# A nanobody against an Alteromonadales DUF2750 protein

The starting design is a nanobody that lays CDR1 along a strand of its target, a DUF2750 domain-containing protein from Alteromonadales, with CDR2 against a helix and CDR3 over a loop. Every structure and outcome here is computed, and none comes from a binding measurement.

Target sequence: MSELTEKQIAAIDSMSDQVRFDHLLKNIKQQQSVWTLANDSGCLLIDTGEEQCLLLFSHEQLAAYWGAQEHQEFQPLEIQLSVFTEKWLPGMANDGFYLACQPNLQGEAFVESPTEFAASFI

Starting nanobody: QLQLVESGGGLVQAGGSMRLSCAASGSTFNPDTGWHRQAPGKQRELVAAIVFSDTYYDDSVKGRFTISRDNTKNTVYLQMNSLKVEDTAVYYCARKKINSDDEYYWGQGTQVTVSS

The two are predicted to dock like this:
């Protein structure tokens, strides 16, 4: 998987929520993995006021840049796509968690349920 | 720092029921959590675990104990029915560290005593 340059990161950050979501789906299907932020105790959840969301990123560098803003105790965690769809999504659906897909540095993201997200891979 | 606090233990007659709770601090998600117990003079043993949507139970408690999770309260439960004297132990909740296969965060433990 090619490494992103700073210019590429800025370009992704400037996209609309829907375009970043589409970018996420395309890349994780191609690379067969997805990134989130975690530490030893667990994965970072962001509360949107209505949902608790796991953050999803297409690239390690996007996760790292996002986390470095206000969540320095978390580091990128790679999840294989098959494990994500077979274990994480059903588990998160049971737990009532949502997904914040490819957030920009201002914290804006397309938010989707695990069930709706899983439908993209059937 | 992650803190796990068990509650709900106490004295119960054999055949009775009890529900243990384990509240976790912070706003992180950890898919792998469980309950262990340690009877006097014995090694700590796994009793039940929940990994994502999958559950595991030790053979000695199958059909009697149920593990569940309410992530809106960041809490894991152990429902214990048809309790036996041999279930007497200190019960600990545990969370597996994300980047490790064999390291855990542990709670302080709660005593369960089953009298005949």
């Amino acid at each position: 998987m090619s490494e992103l340059t700073e210019k590429q990161i800025a370009a992704i950050d400037s996209m609309s929520d829907q375009v970043r979501f589409d970018h996420l789906l395309k890349n994780i299907k191609q690379q067969q993995s997805v990134w989130t932020l975690a530490n030893d105790s667990g994965c970072l959840l962001i509360d949107t006021g209505e949902e608790q969301c796991l953050l999803l990123f297409s690239h390690e560098q996007l996760a790292a840049y996002w986390g470095a803003q206000e969540h320095q105790e978390f580091q990128p965690l790679e999840i294989q796509l098959s494990v994500f769809t077979e274990k994480w999504l059903p588990g998160m659906a049971n737990d009532g968690f949502y997904l914040a897909c490819q957030p920009n540095l201002q914290g804006e993201a397309f938010v989707e349920s695990p069930t709706e997200f899983a439908a993209s891979f059937i | 720092q992650l803190q796990l606090v068990e509650s709900g233990g106490g004295l119960v007659q054999a055949g009775g029921s009890m529900r243990l709770s384990c509240a976790a601090s912070g706003s992180t998600f950890n898919p792998d959590t469980g309950w262990h117990r340690q009877a006097p003079g014995k090694q700590r043993e796994l009793v039940a675990a929940i990994v994502f949507s999958d559950t595991y139970y030790d053979d000695s408690v199958k059909g009697r104990f149920t593990i569940s999770r309410d992530n809106t309260k960041n809490t894991v439960y152990l429902q214990m029915n048809s309790l036996k004297v041999e279930d007497t132990a200190v019960y600990y909740c545990a969370r597996k560290k994300i980047n490790s296969d064999d390291e855990y965060y542990w709670g302080q433990g709660t005593q369960v005593t089953v009298s005949s």

Numbering is sequential along each chain rather than by an antibody scheme. Binder S27 and F29 form backbone hydrogen bonds with target L45 and C43, respectively, and the F29 ring sits in a hydrophobic pocket lined by target L45, W88 and F97. Binder F52 rests on target K87 and W88, while framework R69 forms a salt bridge with target D95. In CDR3, I98 pairs with the backbone of target D40, and Y105 covers target D40 and S41.

Each candidate is built on and compared with the baseline, the best design so far.

## CDR1 at the strand and pocket

N30→S is computed to be favorable and becomes the baseline. The asparagine hydrogen-bonds to the backbone of target S41, whereas the shorter serine only grazes that residue. Binder T28 and R95 now bond to S41 instead, so the smaller side chain may let them settle against the target loop.

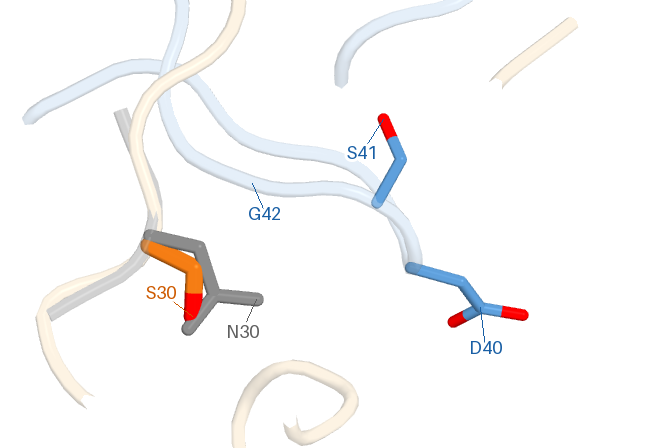
N30→S beside target D40, S41 and G42, with the old side chain gray, the new one orange and target residues blue. Dashes in these pictures mark polar contacts in a single prediction; only those that persist from model to model count as bonds in the text.

F29→L is computed to be unfavorable and is dropped. Leucine keeps the backbone bond and pocket contacts and also reaches target M92, but binder T28 loses its bond to target S41. A branched side chain may seat the loop differently from a flat ring.

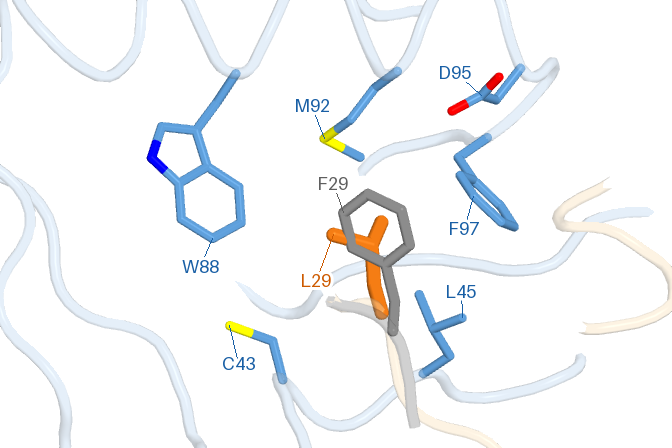
F29→L among target C43, L45, W88, M92 and F97.

The candidate T28→V/F29→L/S30→N/Y104→F also computes as unfavorable. Valine preserves threonine's packing but has no hydroxyl to bond with target S41. Binder N30 regains its bond to the S41 backbone as R95 loses its own. Binder L29 again fills the pocket, and position 104 makes no lasting contact either way.

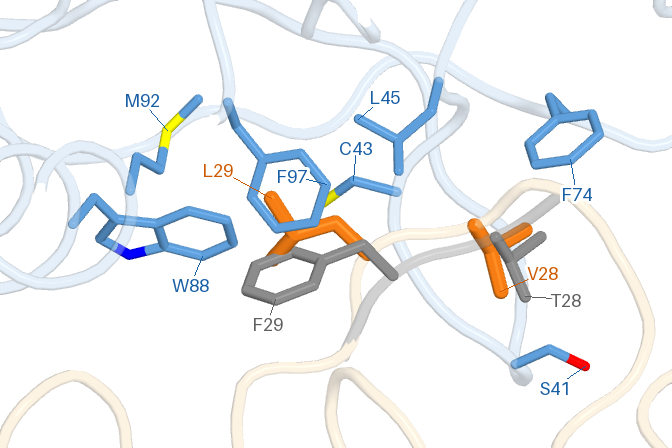
F29→L and T28→V with target S41, C43, L45, F74 and W88.

For F29→L/S30→N/K96→R/E103→S, the computed effect is unfavorable. Binder N30 again takes over from R95 at the backbone of target S41, and L29 stays in the pocket. The new R96 only brushes target D40, while binder position 103 stays out of contact. The two CDR1 swaps, each the poorer choice when compared alone, could account for the result.

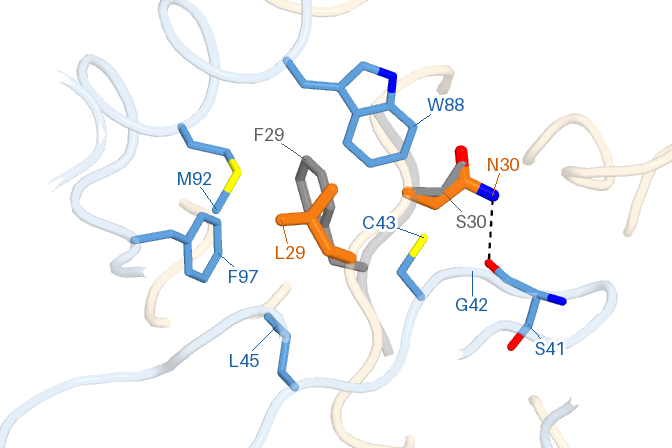
F29→L and S30→N with target S41, C43, L45, W88 and F97.

## The CDR2 and CDR3 flanks and the CDR1 edge

S27→M/F52→W/I98→L/Y105→Q is computed to be strongly unfavorable. The original residues hold target L45, the helix at K87 and W88, and the loop at D40 and S41. With all of these sites altered, the nanobody cannot be placed reliably, and no single swap can be blamed.

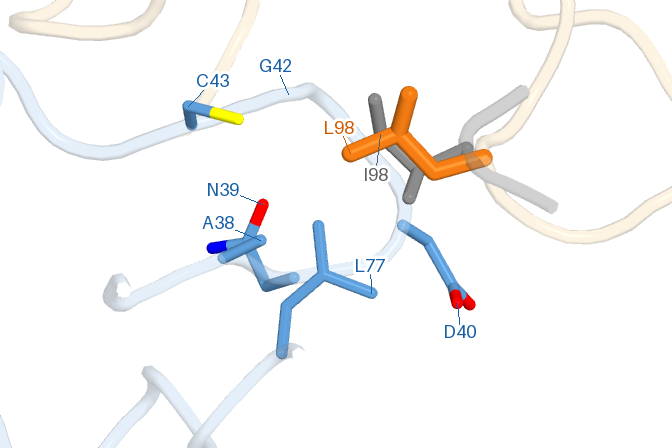
I98→L near target N39, D40, G42 and L77.

S27→T/F29→L/S53→V/R95→K likewise comes out strongly unfavorable. In the baseline, binder S27 and F29 pair with the target backbone, S53 skims target P90 and G91, and R95 bonds to target S41. The swaps look chemically mild, but they yield no dependable model from which to read new contacts.

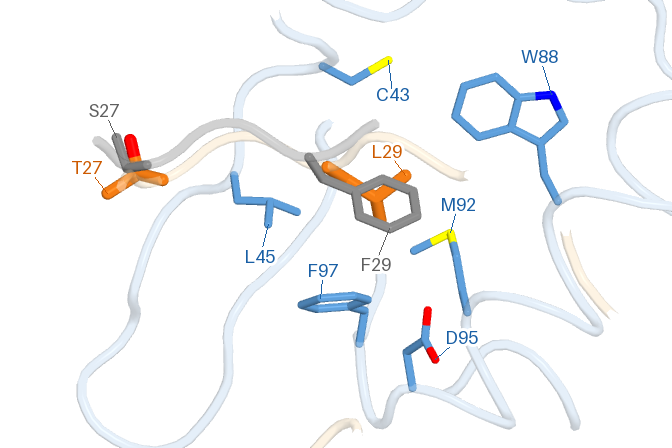
F29→L and S27→T with target C43, L45, W88 and F97.

On its own, T28→Y is computed to be unfavorable. The ring lies against target S41, G42 and F74, but gives up threonine's hydrogen bond to S41 and its packing on target C43. Binder R95 also loses its bond. Although binder F29 now reaches target M92, tyrosine may be too bulky for this spot beside the strand.

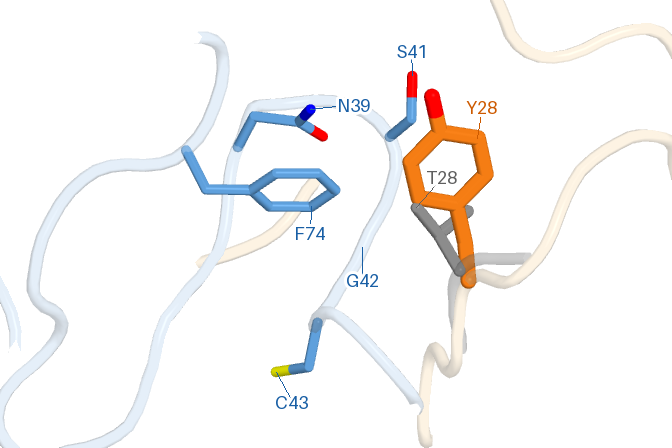
T28→Y beside target S41, G42, C43 and F74.

The prediction for F29→R/F52→L/S53→N/Y105→R is strongly unfavorable. The candidate removes the aromatic rings that meet the target's pocket, helix and loop, and its placement becomes uncertain. Burying a charged arginine among hydrophobic residues is a plausible cost, though it is not isolated here.

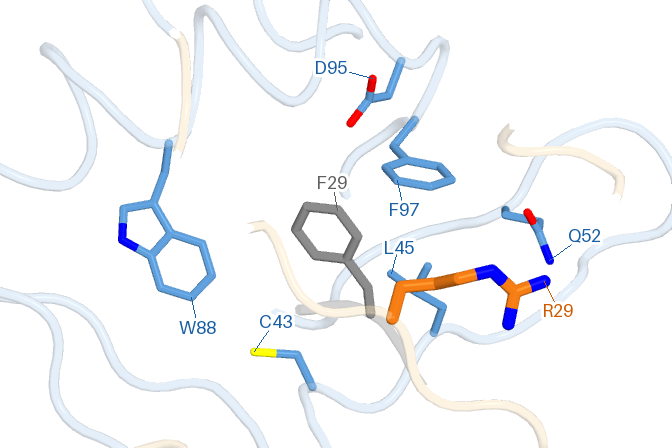
F29→R with target L45, Q52, W88, D95 and F97.

S27→Y/F52→Y/R95→Q/Y105→H is also computed to be unfavorable by a wide margin. The new tyrosines keep their predecessors' contacts, and binder H105 adds a bond to the backbone of target D40. However, binder Q95 hardly reaches target S41, and T28 loses its bond there too. That loosening may contribute, but the contacts do not clearly explain so large a drop.

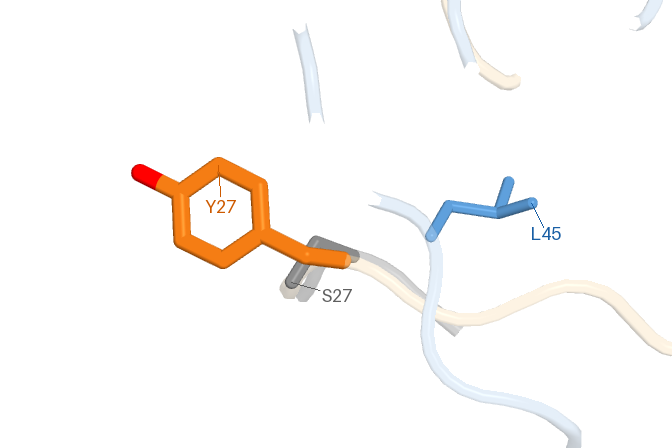
S27→Y next to target L45.

T28→F computes as unfavorable, so the baseline still carries only N30→S. Like tyrosine, phenylalanine lies on target S41, G42 and F74 and forfeits the S41 bond and C43 packing. Binder S27 and R95 lose their hydrogen bonds, and I98 shifts from target L77 toward N39 and D40. A rigid ring here seems to disturb the surrounding interface.

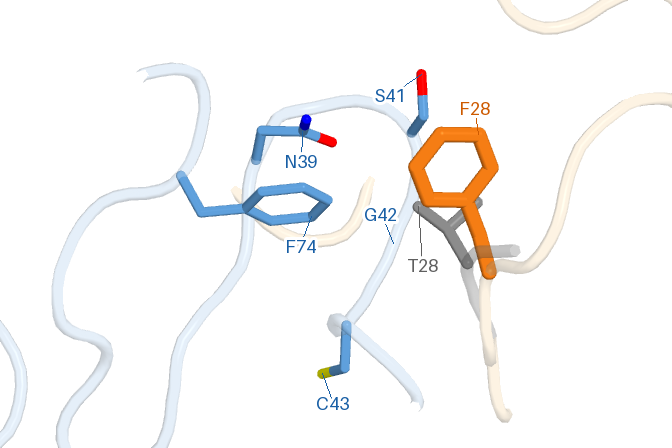
T28→F beside target S41, G42, C43 and F74.

## The pocket and its neighbors

F29→Y is computed to be favorable and joins N30→S in the baseline. Tyrosine keeps the backbone bond to target C43 and the packing on target L45, W88 and F97, and extends to M92. It may fill the pocket more snugly, as its hydroxyl shows no hydrogen bond to the target. Reaching M92 cannot be the whole reason, since leucine does that too.

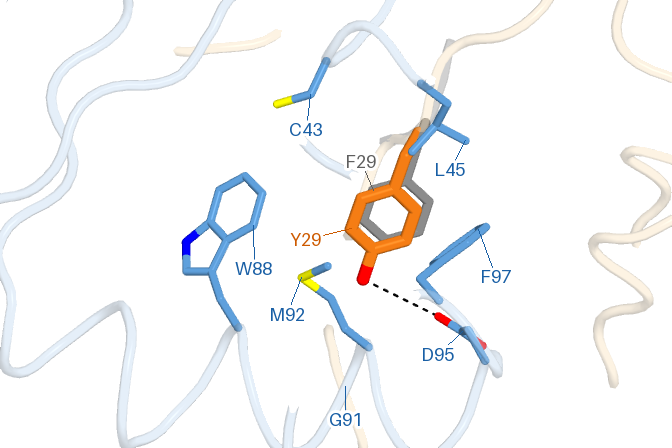
F29→Y among target L45, W88, G91, M92 and F97.

With T28→F/Y29→F/S30→N/K96→R, the computed result is strongly unfavorable. The candidate reverses both earlier gains and puts a ring at binder position 28, which again loses target C43. Binder S27 trades its backbone bond with target L45 for a bond to target Q52, while binder P31 and S53 lose their packing on the helix. The new R96 has no stable partner.

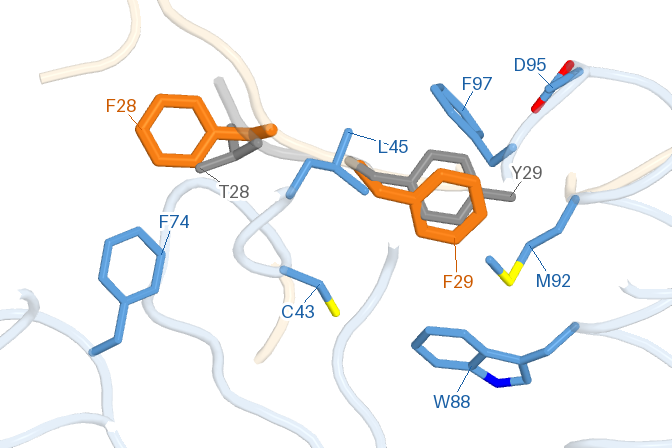
Y29→F and T28→F with target C43, L45, F74, W88 and F97.

Y29→R/F52→Y/S53→R/I98→L is computed to be strongly unfavorable as well. The replaced residues contact the target's pocket, helix and D40 loop, and no trustworthy arrangement emerges without them. Arginine in the pocket is again a suspect, but the accompanying swaps may matter too.

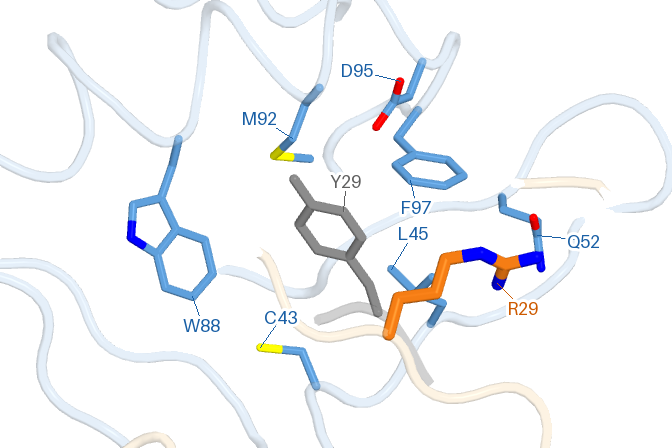
Y29→R with target L45, W88, M92, D95 and F97.

T28→L is computed to be roughly neutral and is not kept. Leucine touches target S41, G42 and F74 but not C43. Binder I98 gains packing on target D40, while binder P31 leaves target W88 and binder R95 loses its bond. Leucine has the same partners as the aromatic rings, so its smaller, more flexible shape may be why it is tolerated.

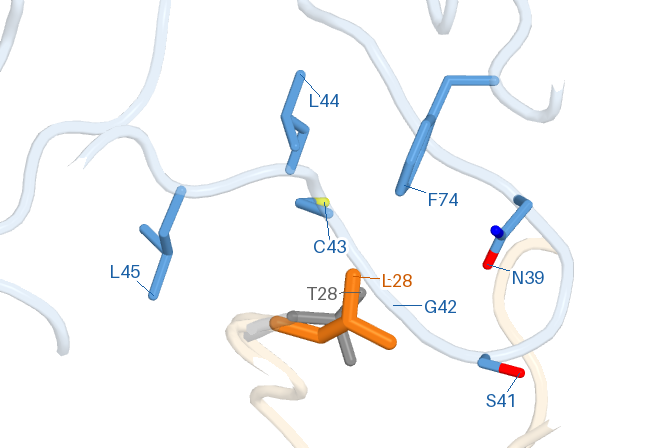
T28→L beside target S41, G42, C43 and F74.

S100→G also computes as about neutral, leaving the baseline unchanged. Neither residue has a persistent contact with the target, and the only gain is packing between binder R69 and target D95.

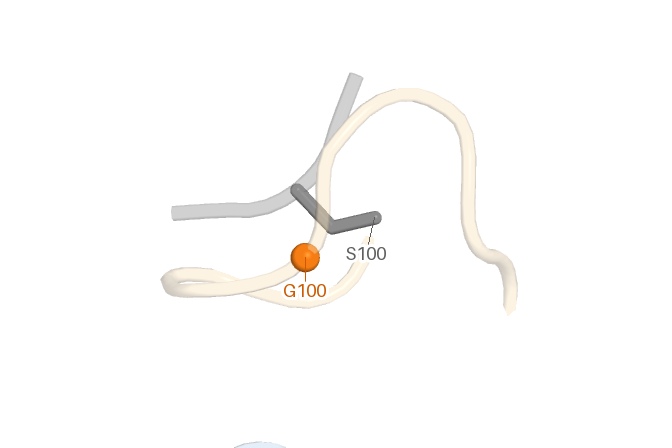
S100→G, with no target residue near enough to draw.

The combination T28→L/Y29→L/T33→Q/S100→G is computed to be favorable and becomes the baseline. Binder L28 lies on target S41, G42 and F74, and L29 keeps all of tyrosine's contacts. Binder S27 switches from target L45 to Q52, binder R95 loses its bond, and Q33 and G100 make no steady contact. These changes do not explain the gain. The adjacent leucines may fit better together, or Q33 may shape the loop, but T33→Q is never tested alone.

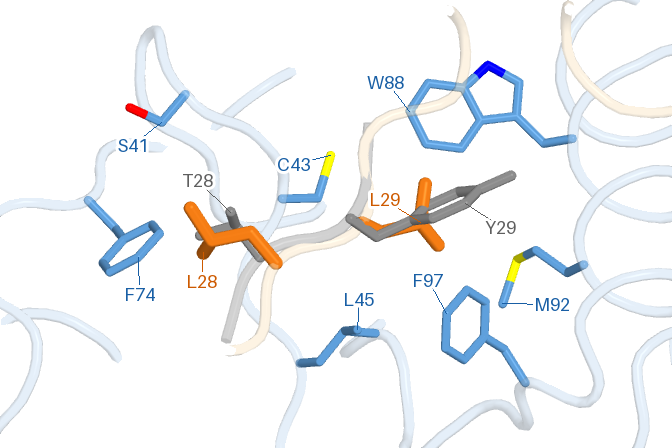
Y29→L and T28→L with target S41, L45, F74, W88, M92 and F97.

## CDR3 at the target's D40 loop

I98→H is computed to be strongly unfavorable and is dropped. Isoleucine pairs with the backbone of target D40 and nestles against D40, G42 and L77. Histidine retains only the L77 contact, and the return of binder S27's bond to target L45 does not compensate. A polar ring probably cannot hold CDR3 in position as the branched hydrophobic side chain does.

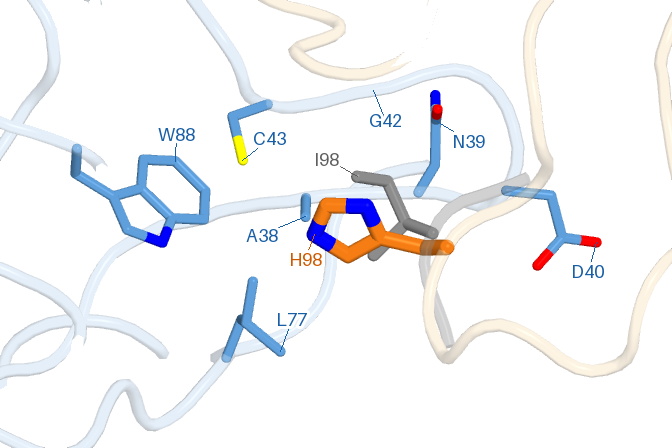
I98→H near target N39, D40, G42 and L77.

## The whole interface

The best design carries T28→L/F29→L/N30→S/T33→Q/S100→G and is computed to be far more favorable than the start, with a confidently predicted interface.

Final nanobody: QLQLVESGGGLVQAGGSMRLSCAASGSLLSPDQGWHRQAPGKQRELVAAIVFSDTYYDDSVKGRFTISRDNTKNTVYLQMNSLKVEDTAVYYCARKKINGDDEYYWGQGTQVTVSS

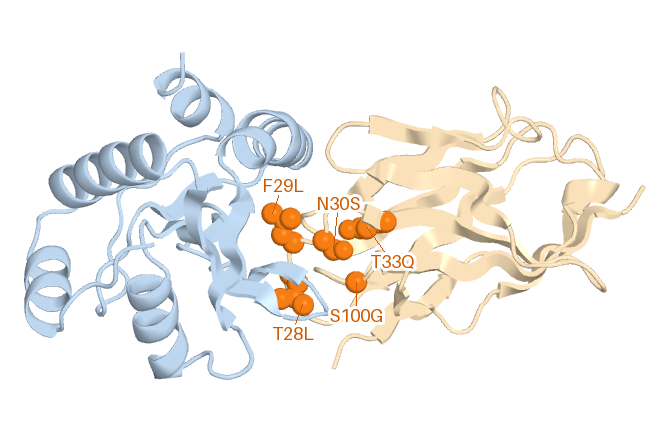
The final complex, with the target pale blue, the binder pale orange and side chains that differ from the start as orange spheres.

The predictions favor a binder whose backbone pairs with target C43 at position 29 and with target D40 at position 98. Position 29 wants a hydrophobic side chain for the target's L45, W88, M92 and F97 pocket: tyrosine does best as a single swap, and leucine succeeds only alongside binder L28, Q33 and G100. Isoleucine suits binder position 98, serine suits 30, and threonine or leucine suits 28. Binder F52 on the helix, R69 at target D95 and Y105 over the loop persist in every improved design, though none is tested alone.

The predictions disfavor aromatic rings at binder position 28, histidine at 98 and, less certainly, arginine at 29. Every candidate that changes contacting residues in all three CDRs at once is computed to be strongly unfavorable.